Student: The target is CarD, an RNA polymerase-binding transcription factor from Bacillota: MFNVGDKVVYPMHGAGIIESIEEREVLGEISQYYVMHLPVGNMKLFIPLKNVENLGLRQVISPSMVKDVLEVLKTKDTATTLAWNRRYRANLEKIKSGHNILFEVANVVRSLAQRESEKGLSTGEKKMYENACQILISELVLTEGSEEAAVRQWVSKALA

The starting minibinder is: QSNLFAEFILIMLAYVNLLDGGDDDDDDDDDKERKELAKELEKMFEEMKKEFEKEEVIRFIEQ

Co-folded model of the target and the binder:
Amino acid sequence: MFNVGDKVVYPMHGAGIIESIEEREVLGEISQYYVMHLPVGNMKLFIPLKNVENLGLRQVISPSMVKDVLEVLKTKDTATTLAWNRRYRANLEKIKSGHNILFEVANVVRSLAQRESEKGLSTGEKKMYENACQILISELVLTEGSEEAAVRQWVSKALA
Amino acid sequence: QSNLFAEFILIMLAYVNLLDGGDDDDDDDDDKERKELAKELEKMFEEMKKEFEKEEVIRFIEQ
């Protein structure tokens, strides 16, 4: 599925690099694992090869898409004319038609950033915000080969 | 077939869309149902995080 050196996005933790494929015994079972290093957060994951398709792992976006992702962050939320269930279905149809999920991650980041500045976030909302930011920032870091601090500045500037 | 990543993001997106859209209407029953659905989505978010943790074997943070 993936090769050593591939830049891959893991759903909850964000983007990283496949460093190796290793055979390991866990709970008495020997199987093969991707060993993945995630630079943002300095994390290492061991992912069974058999789990990859169900998880929805994917390679990072093309550098040509970075500008479009950052433009999503600049969009200001307006009073919606659509009921919440219609907006949900519209987003689902975008994903089914091949729209990259990172644009929707950017939408989550933008919406929660605006909410924090206006009302503040609950504990659960802060966890969502941190998770969405982790995914967005880590993917942009790996796509561009840029420093984390620089990418955080791009995102902060876009959200201003 | 299955794409847990997409579902994880769509849950978060549904949550934020519920809170933004519903705050404009002050209807008692609709507002209660909307807030109850938002709580369910937040619970699903936490449950999906646990599901991803089951698919990991070892997580290791180096300092």

All structures and effects on binding here are computed predictions, not measurements.

The first variant changes leucine 18 to phenylalanine and phenylalanine 45 to tyrosine. Leu18 rests on target Trp84, and Phe45 on target Lys127 and Met128. What happens to complex formation?

Tutor: It is predicted to be strongly disfavoured, with no reliable binding arrangement. Both side chains grow, so crowding is plausible, but either could be responsible. The starting design remains the current lead.

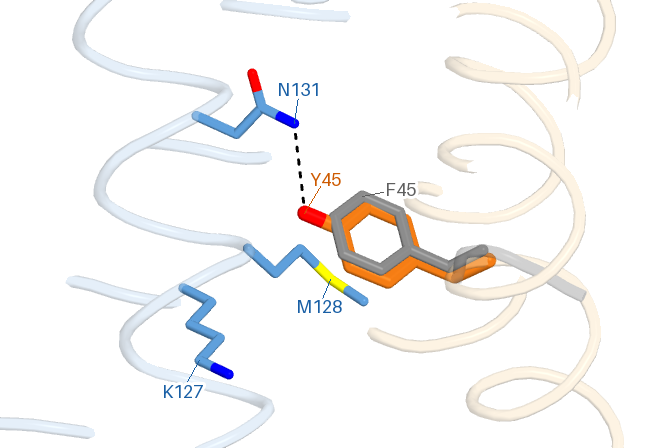
Phenylalanine 45 to tyrosine near target Lys127, Met128 and Asn131, with the old side chain gray, the new one orange and target residues blue. These views use one predicted model apiece and draw its polar contacts as dashes; the text follows the consensus of the predictions, so the two can differ.

Student: Next come glutamate 55 to alanine and arginine 59 to glycine. Glu55 hydrogen-bonds to target Asn51 and touches Leu55; Arg59 hydrogen-bonds to target His13 and lies against Met43 and Leu45. How does binding strength respond?

Tutor: Predicted strength is essentially unaffected, so neither is kept. Ala55 retains a backbone hydrogen bond to target Asn51, and Gly59 pairs with the backbone of target Lys44. Both original side chains seem dispensable.

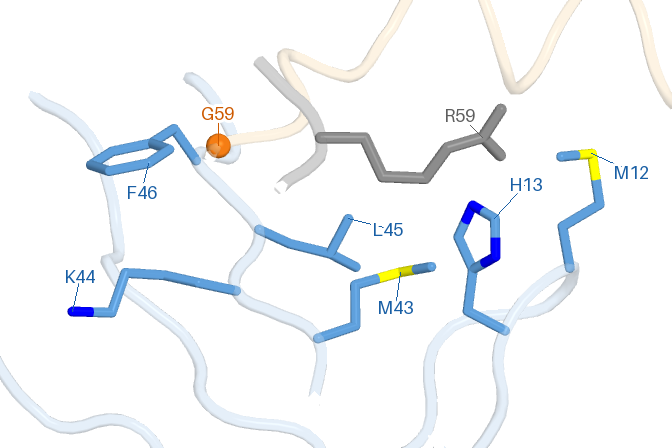
Arginine 59 to glycine, with target His13, Met43, Lys44 and Leu45.

Student: Do leucine 13 to lysine and glutamate 46 to methionine help or hurt? Leu13 sits against target Asn91, Glu104 and Val108, while Glu46 only grazes target Lys127.

Tutor: They are predicted to hurt badly, leaving no convincing complex. Burying lysine's charge against target Val108 may be costly even with Glu104 nearby, though Met46 could contribute.

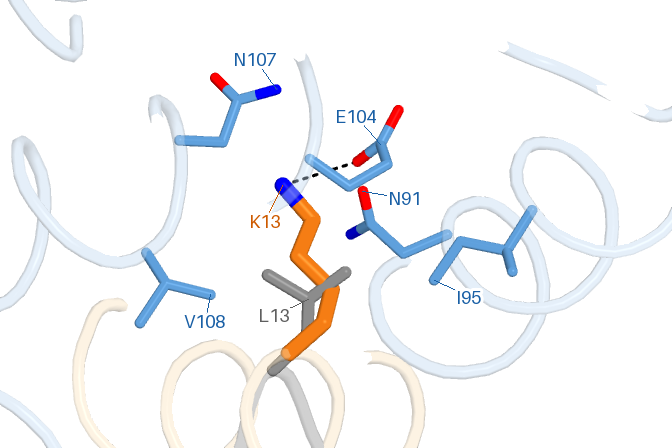
Leucine 13 to lysine, with target Asn91, Glu104 and Val108.

Student: Is a variant with isoleucine 9 and leucine 10 both changed to glutamate worth pursuing? Ile9 contacts target Ile101, Glu104 and Val105; Leu10 contacts target Asn91, Leu92 and Ile95.

Tutor: No, it is expected to bind far worse, and its placement is uncertain. Carboxylates probably pay heavily for leaving water to meet this largely hydrophobic surface, and target Glu104 could repel them.

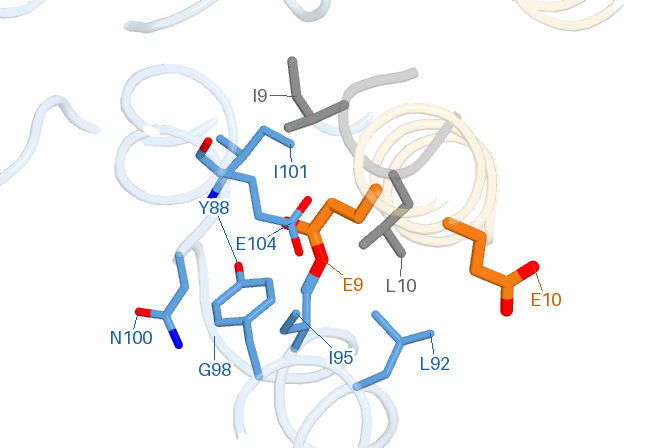
Isoleucine 9 and leucine 10 to glutamate, with target Leu92, Ile95, Ile101 and Glu104.

Student: What about complex formation with isoleucine 9 to methionine and leucine 18 to valine, at the target's Ile101 patch and Trp84 respectively?

Tutor: It is predicted to be strongly disfavoured. Both replacements keep the same partners, although elsewhere binder Tyr15 loses its hydrogen bond to target Glu125, and Phe5 leaves target Ile135. The contacts don't clearly explain so large a drop.

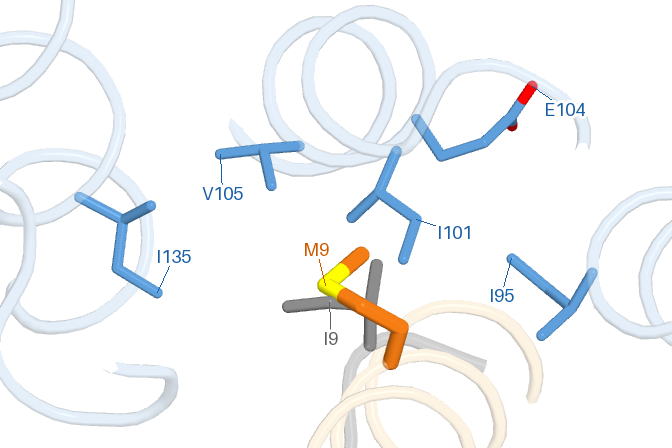
Isoleucine 9 to methionine, with target Ile101, Glu104 and Val105.

Student: And binding strength with isoleucine 9 to tryptophan and leucine 10 to phenylalanine, beside target Ile101 and Ile95?

Tutor: Predicted strength decreases, and the binder shifts. Trp9 finds no stable partner, while Phe10 ends up against target Met12, Met128, Asn131 and Ala132. The rings may be too bulky for the original site.

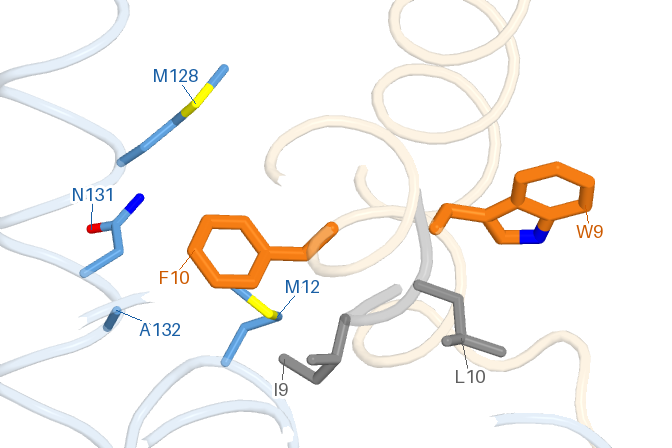
Leucine 10 to phenylalanine and isoleucine 9 to tryptophan, with the old binder laid onto the new pose near target Met12, Met128, Asn131 and Ala132.

Student: Do alanine 14 to glutamine and lysine 49 to isoleucine help or hurt? Ala14 touches target Tyr88, and Lys49 touches target Met12.

Tutor: They are predicted to help, and this variant becomes the current lead. Gln14 still lies against target Tyr88 and adds hydrogen bonds to its backbone and to Asn91. Ile49 offers target Met12 an uncharged, hydrophobic neighbour. Either or both could explain the gain.

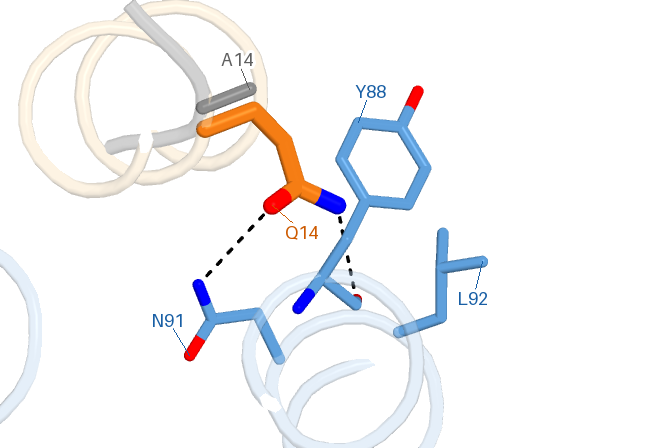
Alanine 14 to glutamine, with target Tyr88, Asn91 and Leu92.

Student: On that lead, are methionine 12 to threonine and phenylalanine 60 to valine worth pursuing? Binder Met12 contacts target Val108 and Met128. Phe60 pairs with target Lys44 through the backbone and rests on Phe46.

Tutor: No, predicted binding is far worse, with no dependable placement. Threonine is short, polar and less suited to a helix, so it may fill methionine's space poorly. This pair alone cannot clear Val60, however.

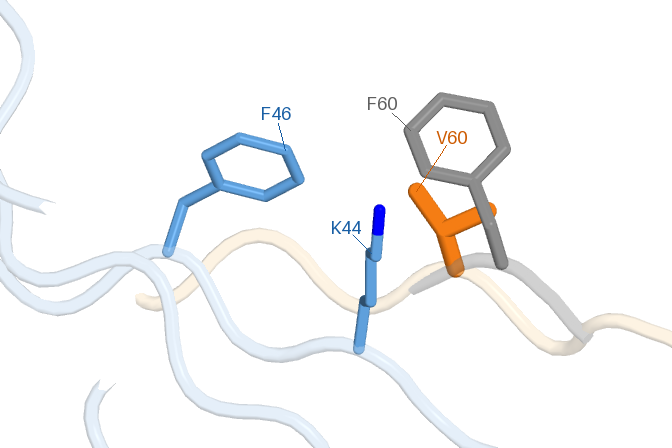
Phenylalanine 60 to valine, with target Lys44 and Phe46.

Student: How do arginine 59 to asparagine and phenylalanine 60 to leucine affect complex formation? Arg59 now lies on target Leu45, and Phe60 beside target Lys44 and Phe46.

Tutor: They are predicted to leave it about the same, so the lead stands. Asn59 still touches target Leu45, while Leu60 only brushes its neighbours. The ring at 60 seems unnecessary, which points suspicion at Thr12 in the previous variant.

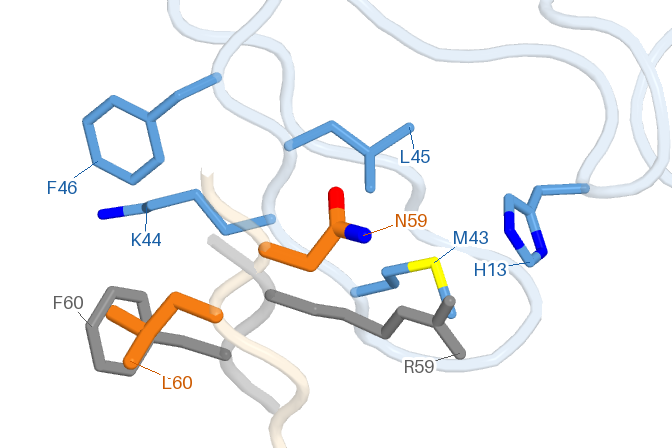
Arginine 59 to asparagine and phenylalanine 60 to leucine, with target Lys44, Leu45 and Phe46.

Student: What do phenylalanine 45 to tyrosine and glutamate 62 to isoleucine do to binding strength? Phe45 sits on target Lys127 and Met128; Glu62 makes backbone hydrogen bonds with target Asn42.

Tutor: Predicted strength decreases. Tyr45 hydrogen-bonds to target Asn131 and the backbone of Lys127 and Met128, but Ile62 hardly reaches target Asn42. The new bonds may not repay those lost, or the cost of burying a hydroxyl. Both Tyr45 variants fare worse, though neither isolates it.

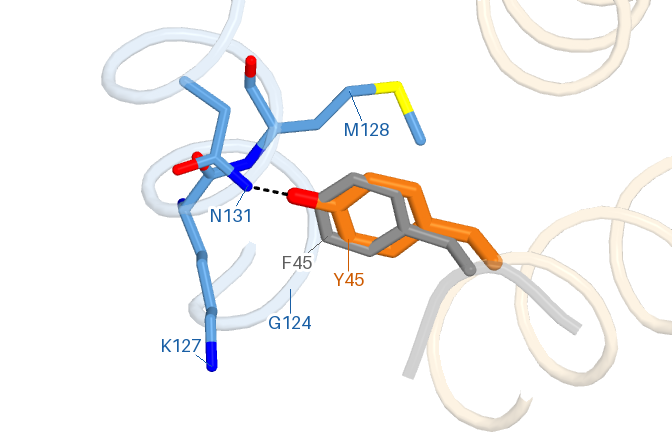
Phenylalanine 45 to tyrosine, with target Lys127, Met128 and Asn131.

Student: Do glutamate 55 to threonine and glutamine 63 to tyrosine help or hurt? Glu55 hydrogen-bonds to target Asn51, and Gln63 skims target Asn42.

Tutor: Neither, by the prediction, so they are dropped. Thr55 touches target Asn51 and Leu55, with a backbone hydrogen bond to Asn51 that needs no particular side chain. Tyr63 has no lasting contact.

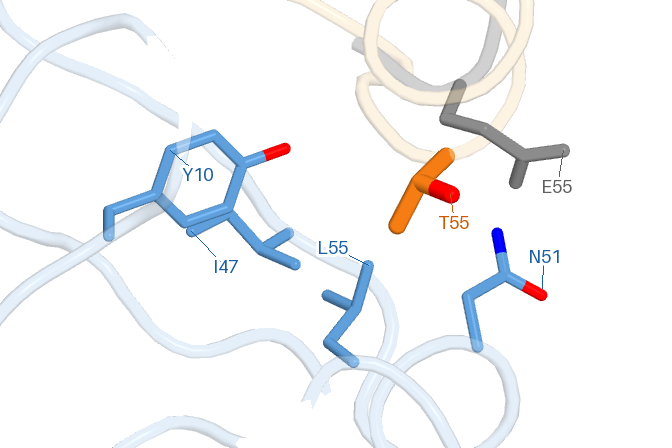
Glutamate 55 to threonine, with target Asn51 and Leu55.

Student: Are glutamate 55 to alanine and glutamate 56 to glycine worth pursuing? The glutamates hydrogen-bond to target Asn51 and His13 respectively.

Tutor: Yes, the variant is predicted to bind better and becomes the current lead. Ala55 touches target Leu55 and bonds through its backbone to Asn51. Gly56 and binder Phe52 both gain backbone hydrogen bonds to target Tyr10. Glycine's flexibility may let the loop settle closer. Ala55 appeared earlier without a gain, which hints at Gly56, but its partner mutation and background differed.

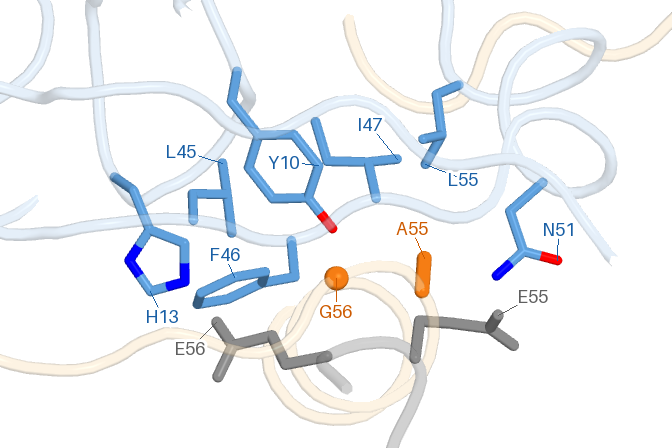
Glutamate 55 to alanine and glutamate 56 to glycine, with target Tyr10, His13, Asn51 and Leu55.

Student: From there, what happens to complex formation with isoleucine 9 to valine and isoleucine 61 to leucine? Ile9 occupies the target's Ile101 patch. Ile61 lies along target Asn42, Met43 and Lys44, with backbone bonds to Asn42.

Tutor: It is predicted to be largely unaffected, so the lead stays. Both replacements keep their neighbours, and Leu61 still pairs with target Asn42. Valine shares isoleucine's compact, branched shape, which may be why it is tolerated.

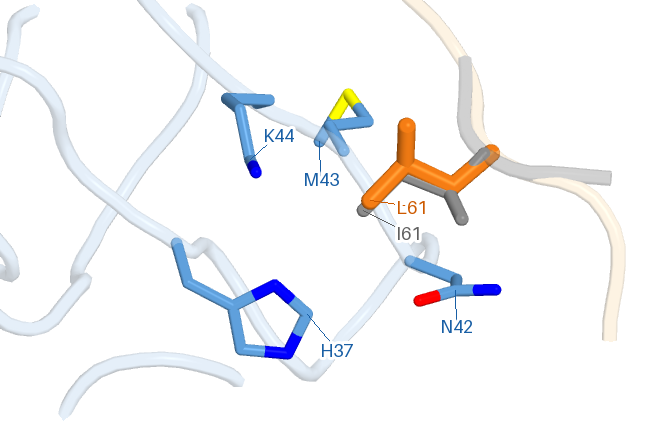
Isoleucine 61 to leucine, with target Asn42, Met43 and Lys44.

Student: And binding strength with arginine 34 to tyrosine and phenylalanine 52 to isoleucine? Arg34 touches target Leu82. Phe52 nestles among target Tyr10, Pro11, Met12 and Leu55.

Tutor: Predicted strength decreases. Tyr34 has no persistent partner, and Ile52 keeps the backbone bond to target Tyr10 but no longer reaches Leu55. Lost packing at either position could be the cause.

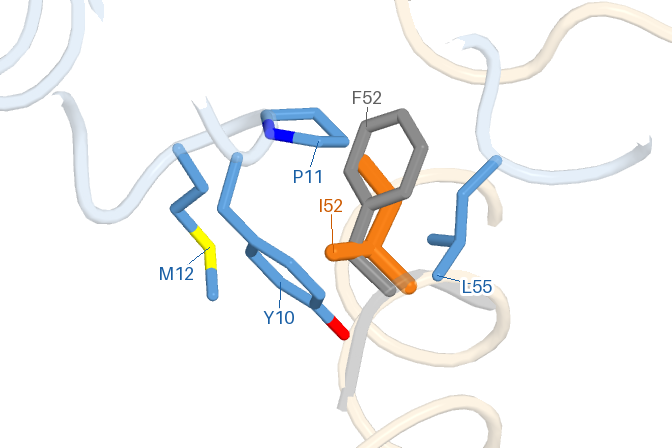
Phenylalanine 52 to isoleucine, with target Tyr10, Pro11, Met12 and Leu55.

Student: Do phenylalanine 60 to alanine and isoleucine 61 to leucine help or hurt? In this lead Phe60 rests on target Met43, and Ile61 pairs with target Asn42.

Tutor: Neither, as modelled, and they are not kept. Ala60 makes only glancing contact, while Leu61 preserves the packing and backbone bonds. This stretch probably depends more on its backbone than on side-chain bulk.

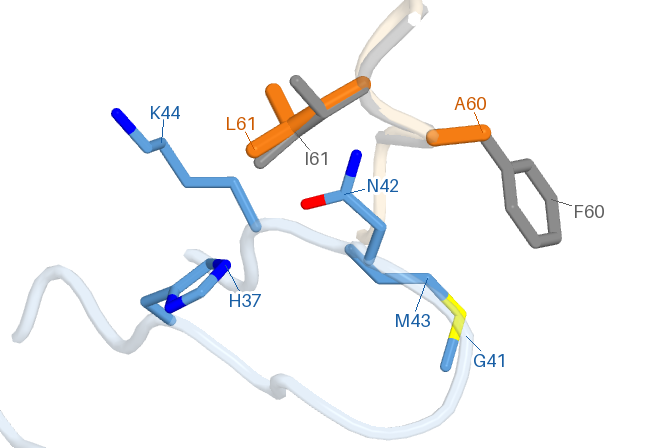
Isoleucine 61 to leucine and phenylalanine 60 to alanine, with target Asn42, Met43 and Lys44.

Student: Is alanine 6 to glutamine worth pursuing, along with phenylalanine 60 to alanine? Ala6 is just within reach of target Leu92, Ile95, Lys96 and Ile101, and Phe60 touches target Met43.

Tutor: Not for binding, which is predicted to be about unchanged. Gln6 settles against target Ile95, and Ala60 again makes little contact. Position 6 seems to have spare room, with no evident reward for filling it.

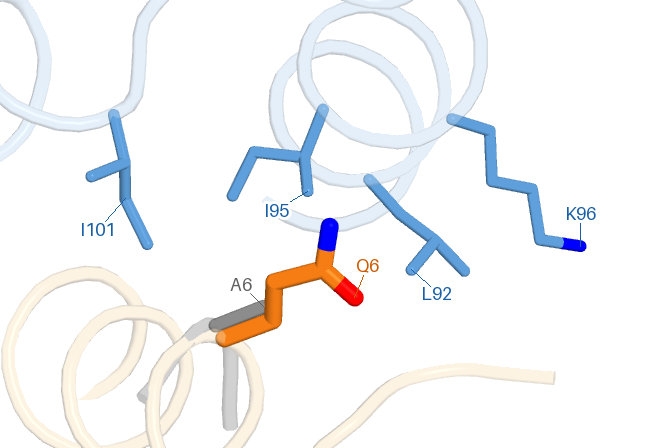
Alanine 6 to glutamine, with target Leu92, Ile95, Lys96 and Ile101.

Student: How does complex formation respond to isoleucine 9 to tyrosine and phenylalanine 52 to tryptophan? Ile9 meets target Ile101, Glu104 and Val105; Phe52 meets target Tyr10, Pro11, Met12 and Leu55.

Tutor: It is predicted to be strongly disfavoured, with no trustworthy arrangement. Either larger side chain could overfill its site, as the earlier Trp9 variant also hints for position 9.

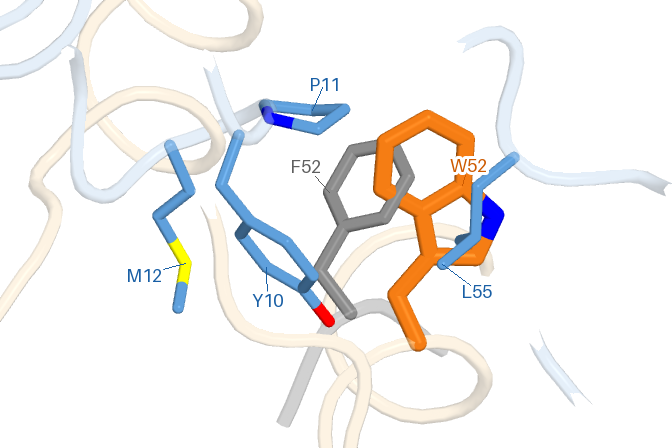
Phenylalanine 52 to tryptophan, with the variant laid onto the earlier design's pose beside target Tyr10, Pro11, Met12 and Leu55.

Student: Which design comes out best?

Tutor: The current lead, carrying Gln14, Ile49, Ala55 and Gly56: QSNLFAEFILIMLQYVNLLDGGDDDDDDDDDKERKELAKELEKMFEEMIKEFEKAGVIRFIEQ

It is predicted to bind far better than the start, with a confidently modelled interface. Here Gln14 touches target Trp84, Asn85 and Tyr88 and bonds to the Asn85 backbone, so its exact partners are uncertain.

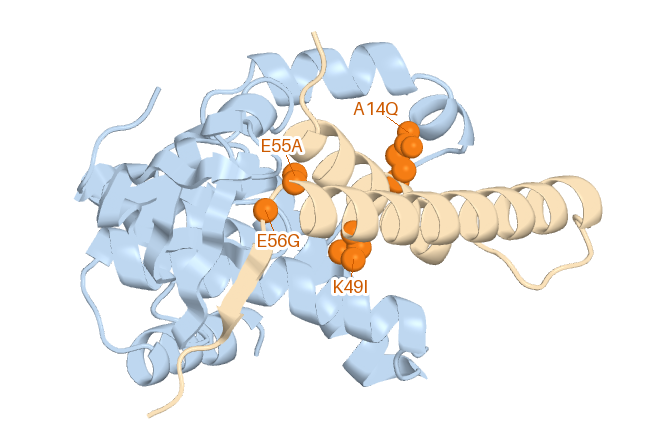
The whole final complex, with the target pale blue, the binder pale orange and side chains that differ from the start as orange spheres.

Student: So what does this target want from a binder?

Tutor: The predictions favour well-fitted hydrophobic side chains on the binder's first helix: isoleucine or valine at 9, leucines at 10 and 13, and methionine at 12, facing target Ile95, Ile101, Val105, Val108 and Met128. Binder Phe5 also packs extensively, though it is never varied, and Leu18 is safest left alone.

On the second helix, they favour phenylalanine at 45, against target Lys127 and Met128, and at 52, against target Tyr10, Pro11 and Leu55. The gains come with glutamine at 14 plus isoleucine at 49, and alanine at 55 plus glycine at 56. The binder's closing strand should keep its backbone pairing with target Asn42, Lys44 and Phe46, while its side chains at 59 and 60 look adaptable.

Since the mutations all come in pairs, individual blame is tentative, but the predictions argue against charges at 9, 10 and 13, aromatic rings at 9 and 10, a short polar residue at 12, and resizing the phenylalanines at 45 and 52.